# Fitting a nanobody to a DUF5615 domain

A surface that mixes nonpolar side chains, charges and exposed backbone poses a chemical problem: a binder must cover the oily patches without leaving polar groups stripped of both water and partners. Helices and loops formed such a site on the target here, a DUF5615 domain-containing protein from Cyanophyceae. All structures and outcomes below came from a predictive model, and real binding may differ.

Target sequence: MKLRFLIDEDCPLSLETLLKDKGHDVIHVKTSGHSGTKDPEIFIFAQKEQRIIISRDLGWSNIKNYPPNTHCGLIILRFPFEAISIEIRQALERFIDQVNLSEIIGATVIVDQNKFRIRKR

Starting nanobody: EVQLLESGGGEVQPGGSLRLSCAASGFTFDGPPMSWYRQAPGKQREWVSHILYSGLANYAESVKGRFTISRDNAKNTLYLQMSSLRAEDTAVYYCARLDFDGDEPYVVWGQGTLVTVKP

The two are predicted to dock like this:
């Protein structure tokens, strides 16, 4: 299954390469000319492009503002500020390799170092 | 004015079918999924199904194989074809989708349409 992603500027650039290598359609805010774009504009753009957003900003996890099943999908990478990019990349890779990809669409997903949660309610 | 208007609810026997419609108007952009939710008396609202602008659809496990969601993007109308209805499907059915008020996202809800499955 091929998915469409938008990677927020607070994420390592290597995540774009990772997901492209797994056969997905991916853009990163920094490499697509959207650097500095505000969150509402990024969200609107992602919905217009039917892209799942990947971000480190926990604000996306507020289900009152972003109810599951009303958007194309949100993946929040919850790591401490000192986490290095390889740790984040490896965690995302494990998640993508283990999940049924159709479960990401419309979901709010939280990915930590060793586990993930998928919320669809 | 942004609106979602549901219709097609009614009374039906177990095993019966109904087709719900939701007419959308006044939204600032196309793109967000459109969803069906339902709420039985005294219970929390629960998600039923959604469909992306592309036509990709997902369903709650309790309705999978019995309900079919579709959308007509030219008419801005969302549909839910319900079949093999059961007593537990009795609820007010709502359609929903996101819009924005400036920078603030919010979910637009319809008024709901009542589906009653009688013995």
């Amino acid at each position: 299954m091929k998915l469409r992603f938008l990677i927020d500027e607070d994420c390592p650039l290597s995540l774009e390469t990772l997901l492209k290598d797994k056969g997905h359609d991916v853009i990163h805010v920094k490499t697509s000319g959207h650097s500095g774009t505000k969150d509402p504009e990024i969200f609107i753009f992602a919905q217009k492009e039917q892209r799942i957003i990947i971000s480190r900003d926990l604000g996306w996890s507020n289900i009152k503002n972003y109810p599951p099943n009303t958007h194309c999908g949100l993946i929040i990478l919850r790591f401490p500020f000192e986490a290095i990019s390889i740790e984040i990349r490896q965690a995302l890779e494990r998640f993508i390799d283990q999940v049924n990809l159709s479960e990401i669409i419309g979901a709010t997903v939280i990915v930590d170092q060793n586990k993930f949660r998928i919320r669809k309610r | 004015e942004v609106q979602l208007l549901e219709s097609g609810g009614g009374e039906v026997q177990p095993g019966g079918s109904l087709r719900l419609s939701c007419a959308a108007s006044g939204f600032t952009f196309d793109g967000p999924p459109m969803s069906w939710y339902r709420q039985a008396p005294g219970k929390q609202r629960e998600w039923v199904s959604h469909i992306l602008y592309s036509g990709l659809a997902n369903y709650a496990e309790s309705v999978k194989g019995r309900f079919t969601i579709s959308r007509d993007n030219a008419k801005n109308t969302l549909y839910l074809q319900m079949s093999s209805l059961r007593a537990e499907d009795t609820a007010v059915y709502y359609c929903a989708r996101l819009d924005f008020d400036g920078d603030e996202p919010y979910v637009v809800w319809g008024q709901g349409t009542l589906v009653t499955v009688k013995p």

Residues were numbered sequentially along each chain, not by an antibody scheme. In the starting design, the first lead, the binding loop CDR1 lay against target residues including Ile44, Gln47 and His71. CDR2 met target Gln50, Asn69 and Ile105, while CDR3 covered the area around target Pro40, Phe43 and Tyr66.

## p.Pro33Tyr

Pro33, in the nanobody's CDR1, rested on the target loop residues Thr70, His71 and Cys72. With tyrosine in its place, the mutant ranked far worse than the starting design. It could not be positioned reliably on the target, perhaps because proline's compact ring had both fitted the loop and restrained the CDR1 backbone.

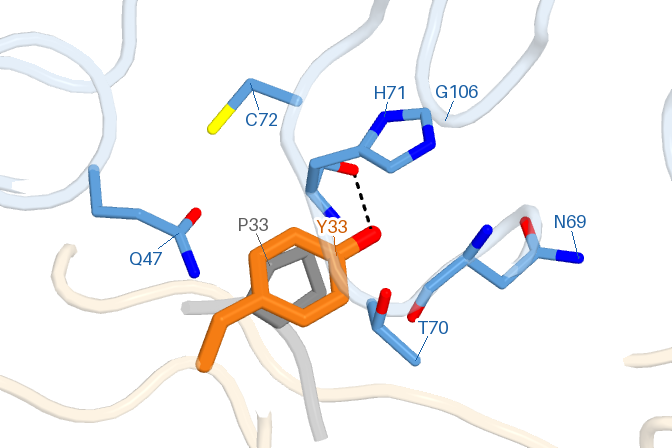
The p.Pro33Tyr mutation, with the old side chain gray, the new one orange, and target residues including Thr70, His71 and Cys72 blue. Each close-up shows one of several predicted models, with close polar atoms joined by dashes; some don't hold up in repeat predictions, and the text doesn't count them.

## p.Phe29Met

Methionine replaced CDR1's Phe29, which touched Ile44 and Lys48 on a target helix. The mutation was predicted to diminish binding greatly. No dependable complex emerged, so contacts could not explain the cost of this exchange between hydrophobic residues.

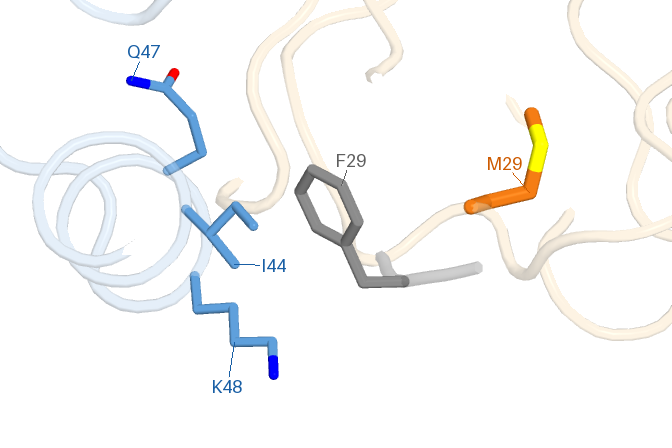
The p.Phe29Met mutant laid onto the earlier pose, beside target Ile44, Gln47 and Lys48.

## p.Pro33Trp

Nanobody Pro33, lying against target Thr70, His71 and Cys72, was next changed to tryptophan. This mutant ranked worse than the current lead. Its placement was uncertain, and the larger ring system probably could not stand in for proline's shape.

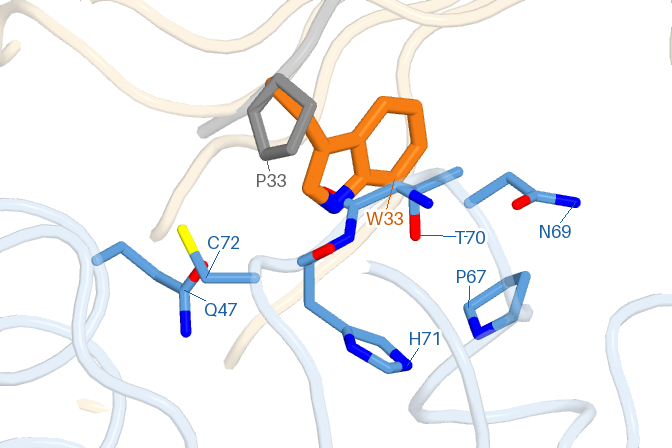
The p.Pro33Trp mutant overlaid on the earlier pose, near target Gln47, Thr70, His71 and Cys72.

## p.Asp101Arg

Asp101 in CDR3 had no lasting contact with the target, and arginine reversed its charge. The mutation was expected to enhance affinity, and the mutant became the current lead.

Arg101 found no steady partner either. Elsewhere, the backbone of nanobody Gly31 gained a hydrogen bond to target Gln50, nanobody Leu52 reached target Cys72, and nanobody Phe29 traded target Lys48 for Gln47. The benefit therefore seemed indirect, possibly arising from loop conformation or overall charge.

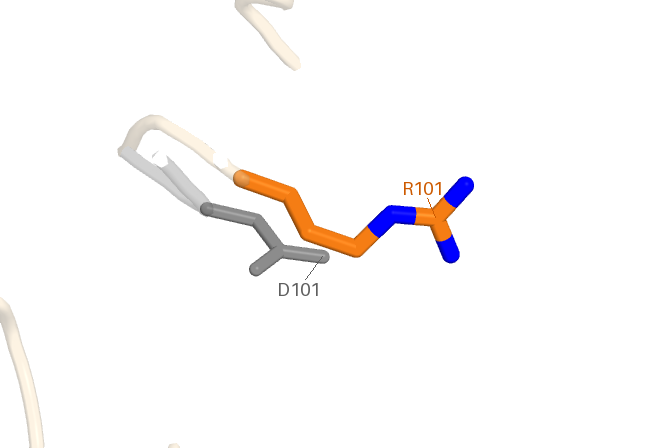
The p.Asp101Arg mutation, with no target residue near enough to be drawn.

## p.Leu52Val

CDR2's Leu52, in contact with target Cys72 and Ile105, was shortened to valine. By the model, the mutant was less likely to bind than the current lead. Val52 kept no steady contact, the Gly31 hydrogen bond disappeared, and nanobody Leu98 left target Tyr66 and Thr70. Valine, which branches closer to the backbone, probably lacked the reach for this nonpolar patch.

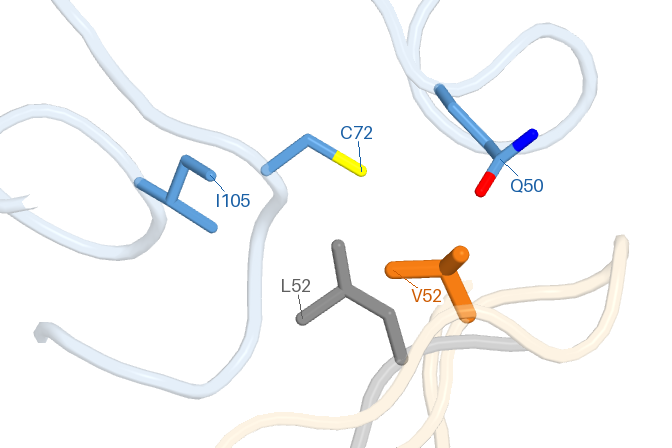
The p.Leu52Val mutation beside target Gln50, Cys72 and Ile105.

## p.Leu98Trp

Tryptophan took the place of Leu98, a CDR3 residue nestled against target Phe43, Tyr66 and Thr70. The result was far inferior by the score. The model settled on no trustworthy arrangement, plausibly because a rigid indole was too large for the space leucine had filled.

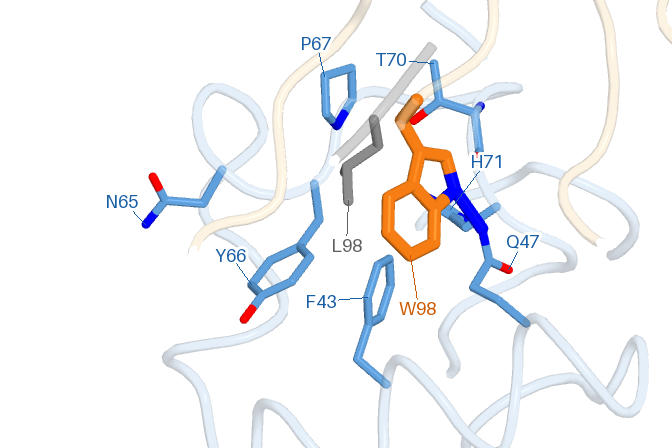
The p.Leu98Trp mutation among target residues including Phe43, Tyr66 and Thr70.

## p.Tyr53His

Tyr53 in CDR2 only grazed target Gln50 in the current lead. Changing it to histidine was expected to reduce affinity sharply. The mutant had no reliable binding geometry, and so faint an original contact did not explain so large a loss.

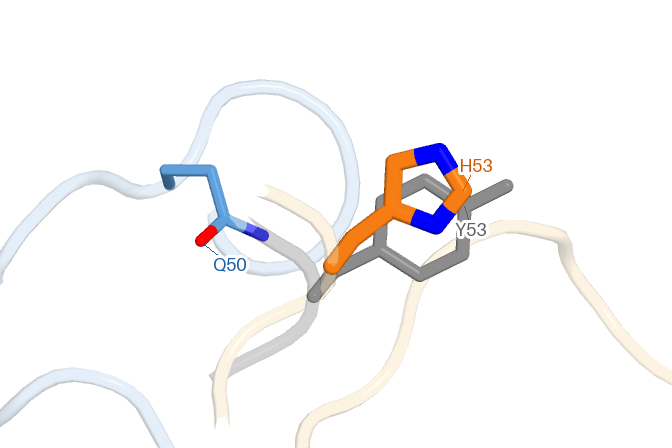
The p.Tyr53His mutation next to target Gln50.

## p.Pro105Met

Pro105 of CDR3, which leaned on target Asn65 and Tyr66, became methionine. This mutant ranked far worse than the current lead, and its position on the target was unresolved. Proline restricts backbone rotation, so its removal may have loosened the conformation that presented CDR3 to the target.

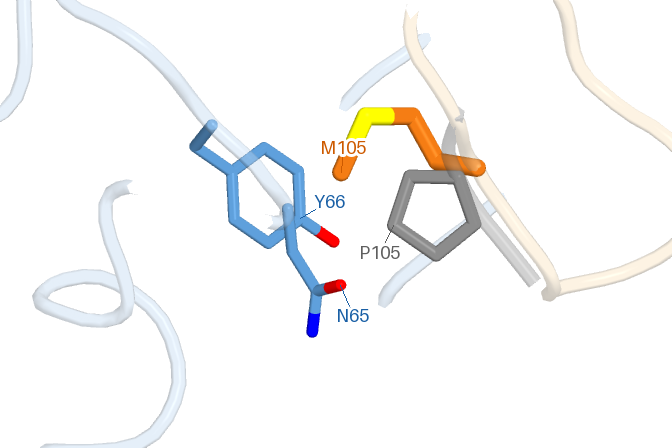
The p.Pro105Met mutant laid onto the earlier pose, with target Asn65 and Tyr66.

## p.Phe29Asp

Nanobody Phe29, by now touching target Ile44 and Gln47, was exchanged for the small, negatively charged aspartate. The mutation was predicted to boost binding and joined p.Asp101Arg in the current lead.

Asp29 still touched target Ile44, while its neighbor Asp30 formed a salt bridge with target Lys48. Nanobody Pro32 and Pro33 gained contacts with target Ile44 and Gln47, respectively. In exchange, nanobody Gly31 and Ser54 lost their backbone hydrogen bonds to target Gln50, and Leu52 parted from target Ile105. A more acidic CDR1 may have suited the nearby lysine, an attraction that neutral methionine could not have offered.

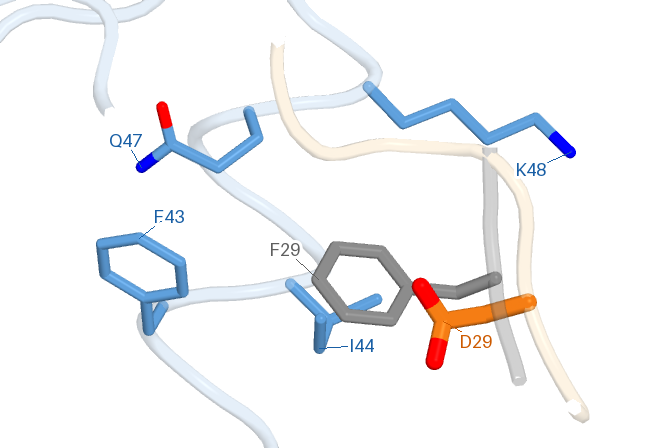
The p.Phe29Asp mutation facing target Phe43, Ile44, Gln47 and Lys48.

## p.Pro33His

Histidine was substituted for nanobody Pro33, which now contacted target Gln47, Thr70 and His71. The model rated this mutant much less likely to bind than the current lead and gave it no dependable orientation. Histidine's capacity for hydrogen bonding apparently did not make up for the lost proline ring.

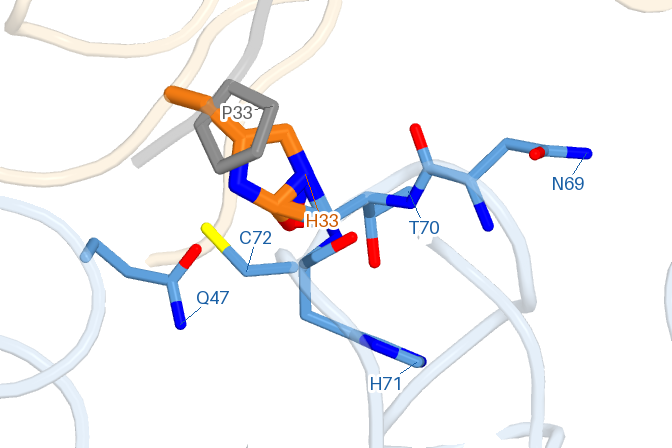
The p.Pro33His mutation with target Gln47 and the stretch from Asn69 to Cys72.

## p.Phe100Val

Phe100 in CDR3 spread its ring across target Pro40, Phe43, Ile44 and Tyr66. Valine at this position proved far inferior by the score. No convincing complex was predicted, and the likely reason was that a short side chain, though still hydrophobic, could not cover such a broad nonpolar surface.

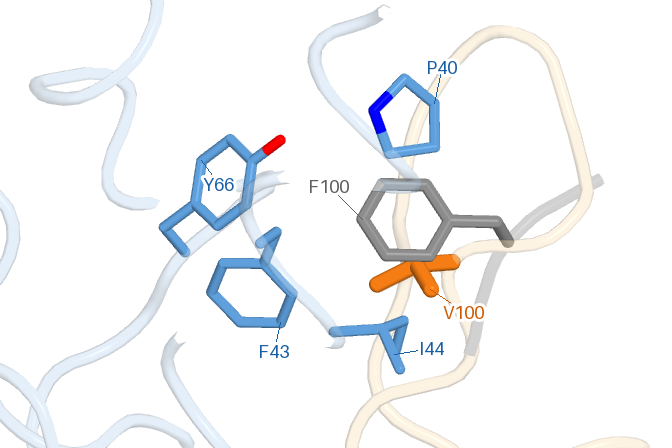
The p.Phe100Val mutation against target Pro40, Phe43, Ile44 and Tyr66.

## p.Pro33Ser

Serine, small and polar, replaced nanobody Pro33 at its contact with target Gln47, Thr70 and His71. The mutant ranked far worse and could not be placed with confidence. Since small and large replacements had now both fared poorly, crowding alone was an unlikely cause. A need for proline's particular shape and rigidity fitted all of them.

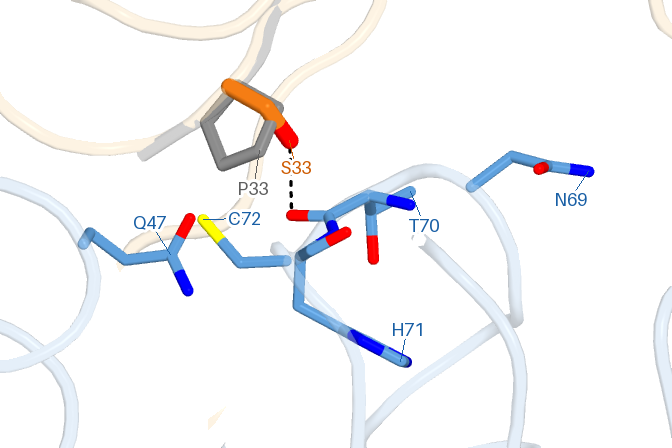
The p.Pro33Ser mutation near target Gln47, Thr70 and His71.

## p.Gly31Trp

Gly31 in CDR1 lightly brushed target Gln47 and Lys48 before its mutation to tryptophan. Binding was predicted to diminish steeply, and the model offered no firm placement. Glycine permits backbone angles and tight spaces that other residues tolerate poorly, so the bulky replacement may have distorted the loop.

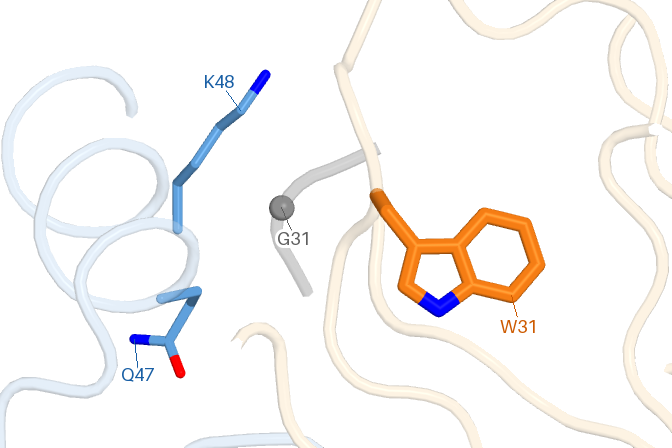
The p.Gly31Trp mutant superimposed on the earlier pose, beside target Gln47 and Lys48.

## p.Phe100Met

Nanobody Phe100, covering target Pro40, Phe43, Ile44 and Tyr66, was changed to methionine. This mutant ranked far worse than the current lead.

Met100 lay against target Ile44, Gln47 and Lys48 instead. Nanobody Asp29 and Pro32 lost target Ile44, and the Asp30 salt bridge broke. Contacts gained by nanobody His50, Asn58 and Pro105 did not compensate. Together with the valine result, this suggested that the patch around target Phe43 called for a flat aromatic face.

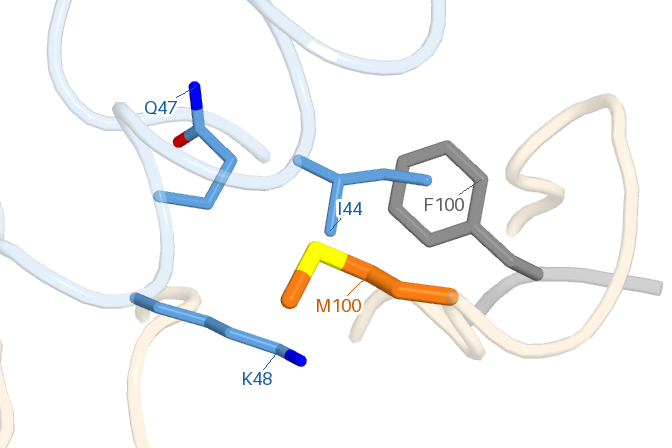
The p.Phe100Met mutation with target Ile44, Gln47 and Lys48, the old binder laid onto the new pose.

## p.Ser35Pro

Ser35 of CDR1, hydrogen-bonded to the backbone of target Asn69, became proline. The change was expected to reduce affinity greatly, and it left the binding geometry uncertain. Proline has neither a hydroxyl nor a backbone amide hydrogen, so it may have both removed that bond and disturbed the nanobody's local fold.

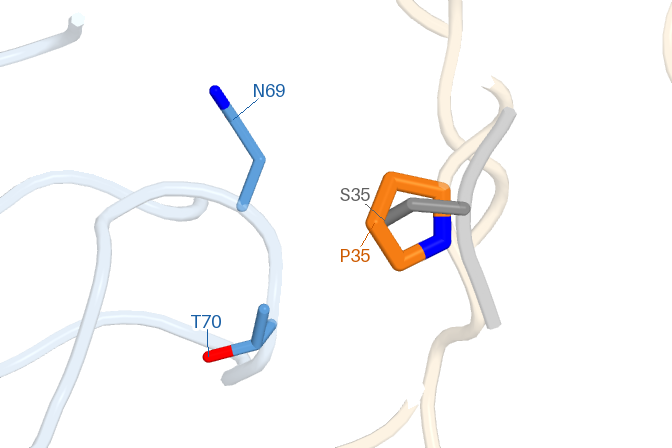
The p.Ser35Pro mutation opposite target Asn69 and Thr70.

## p.Leu98Tyr

Tyrosine replaced nanobody Leu98 where it met target Phe43, Tyr66 and Thr70. By the model, the mutant was far less likely to bind. As with tryptophan, no reliable complex resulted, which suggested that this space accepted a branched aliphatic side chain more readily than an aromatic one.

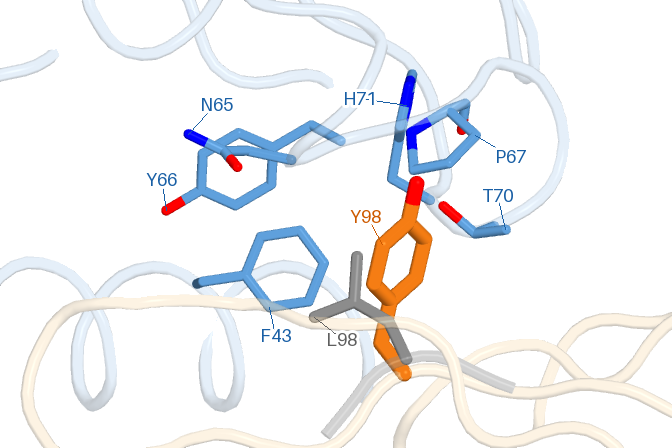
The p.Leu98Tyr mutant laid onto the earlier pose, near target Phe43, Tyr66 and Thr70.

## p.Asn58Ile

Asn58 in CDR2, only marginally in contact with target Ile105, was mutated to isoleucine. The mutant was far inferior to the current lead by the score and lacked a well-defined position on the target. Putting one hydrophobic residue near another was evidently insufficient, though the contacts did not reveal why.

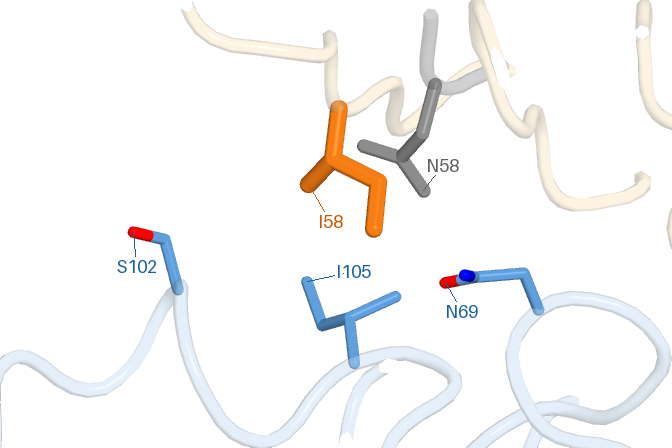
The p.Asn58Ile mutation with target Asn69, Ser102 and Ile105.

## p.Asp103Leu

Asp103 in CDR3, which touched target Pro40, was replaced by the nonpolar leucine. The mutant ranked better and became the current lead, retaining p.Asp101Arg and p.Phe29Asp.

The nanobody shifted, and Leu103 settled against Glu41 and Ile44 on the target helix. Nanobody His50 and Leu52 regained target Ile105, and Asp29 moved from target Ile44 to Lys48. The Asp30 salt bridge was lost, as was the contact of Pro32 with target Ile44. Leucine probably helped by covering nonpolar surface and removing a negative charge near Glu41, although the shift made the cause hard to isolate.

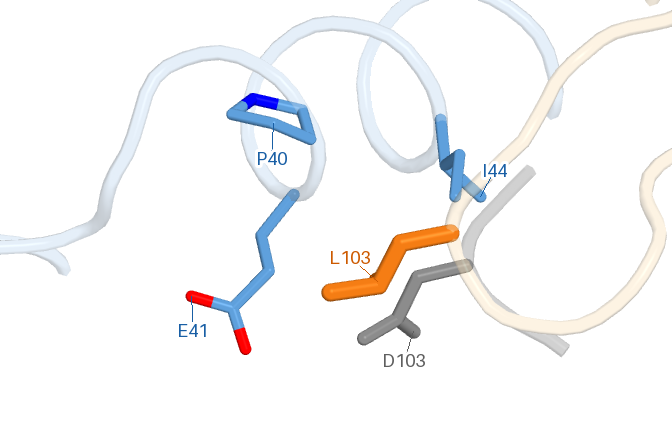
The p.Asp103Leu mutation beside target Pro40, Glu41 and Ile44, the old binder overlaid on the new pose.

## p.Leu52Phe

Nanobody Leu52, again resting on target Ile105, was enlarged to phenylalanine. This mutation was predicted to diminish binding greatly and was not kept.

Phe52 reached target Gln50, Cys72 and Ile105, and the nanobody moved. The Asp30 salt bridge and CDR1's contacts with target Ile44 returned, but nanobody Asp29, Pro32 and His50 lost target Lys48, Gln47 and Ile105, respectively. The ring may have won its own contacts at the expense of the overall fit, leaving leucine better matched than either valine or phenylalanine.

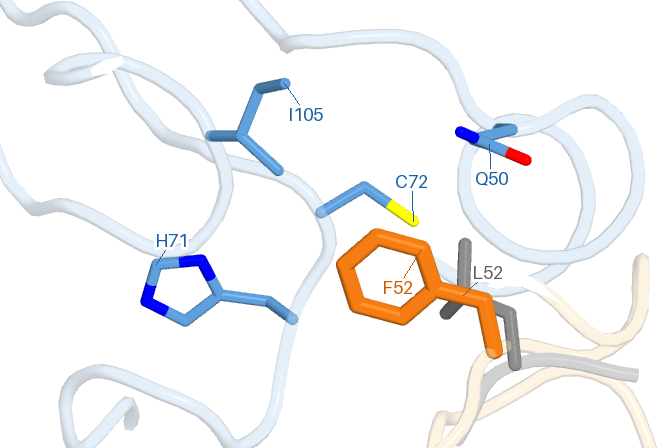
The p.Leu52Phe mutation with target Gln50, His71, Cys72 and Ile105, the old binder laid onto the new pose.

## The design combining p.Phe29Asp, p.Asp101Arg and p.Asp103Leu

The best design carried these three mutations. It ranked far better than the starting nanobody, and its interface was predicted with confidence.

Final sequence: EVQLLESGGGEVQPGGSLRLSCAASGFTDDGPPMSWYRQAPGKQREWVSHILYSGLANYAESVKGRFTISRDNAKNTLYLQMSSLRAEDTAVYYCARLDFRGLEPYVVWGQGTLVTVKP

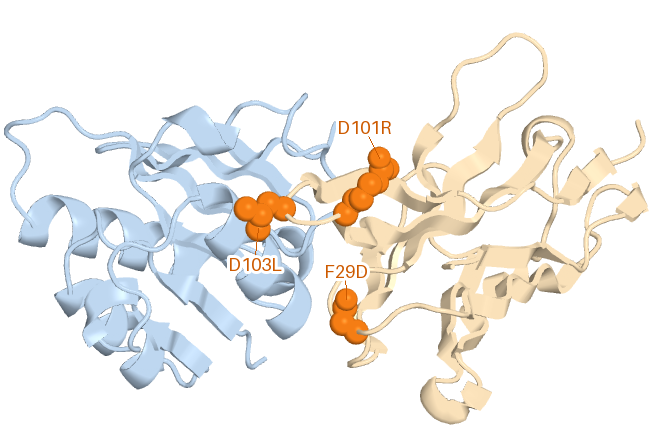
The whole final complex, with the target pale blue, the binder pale orange, and side chains that differ from the start as orange spheres.

## What the predictions favored

The predictions favored a closely fitted nonpolar core. In CDR3, this meant an aromatic Phe100 over target Phe43 and Ile44, an aliphatic Leu98 against target Phe43, Thr70 and His71, a rigid Pro105, and leucine over aspartate at position 103. In CDR1, proline was preferred at position 33, against the target loop from Thr70 to Cys72. In CDR2, the medium-sized Leu52 joined His50 and Leu56 around target Ile105.

Polar residues completed the modelled interface. Nanobody His50 and Asn58 hydrogen-bonded to the target backbone at Asn69 and Ser102, respectively. Aspartate was favored at position 29, near target Lys48, and arginine at 101 despite having no steady partner.

The predictions argued against replacing nanobody Pro33, Pro105 or Phe100, resizing Leu52, and putting large aromatics at 31 or 98. They also disfavored proline at 35, histidine at 53, isoleucine at 58 and methionine at 29. The preferred route was to preserve the shapes in the core and adjust charge and hydrophobicity around it.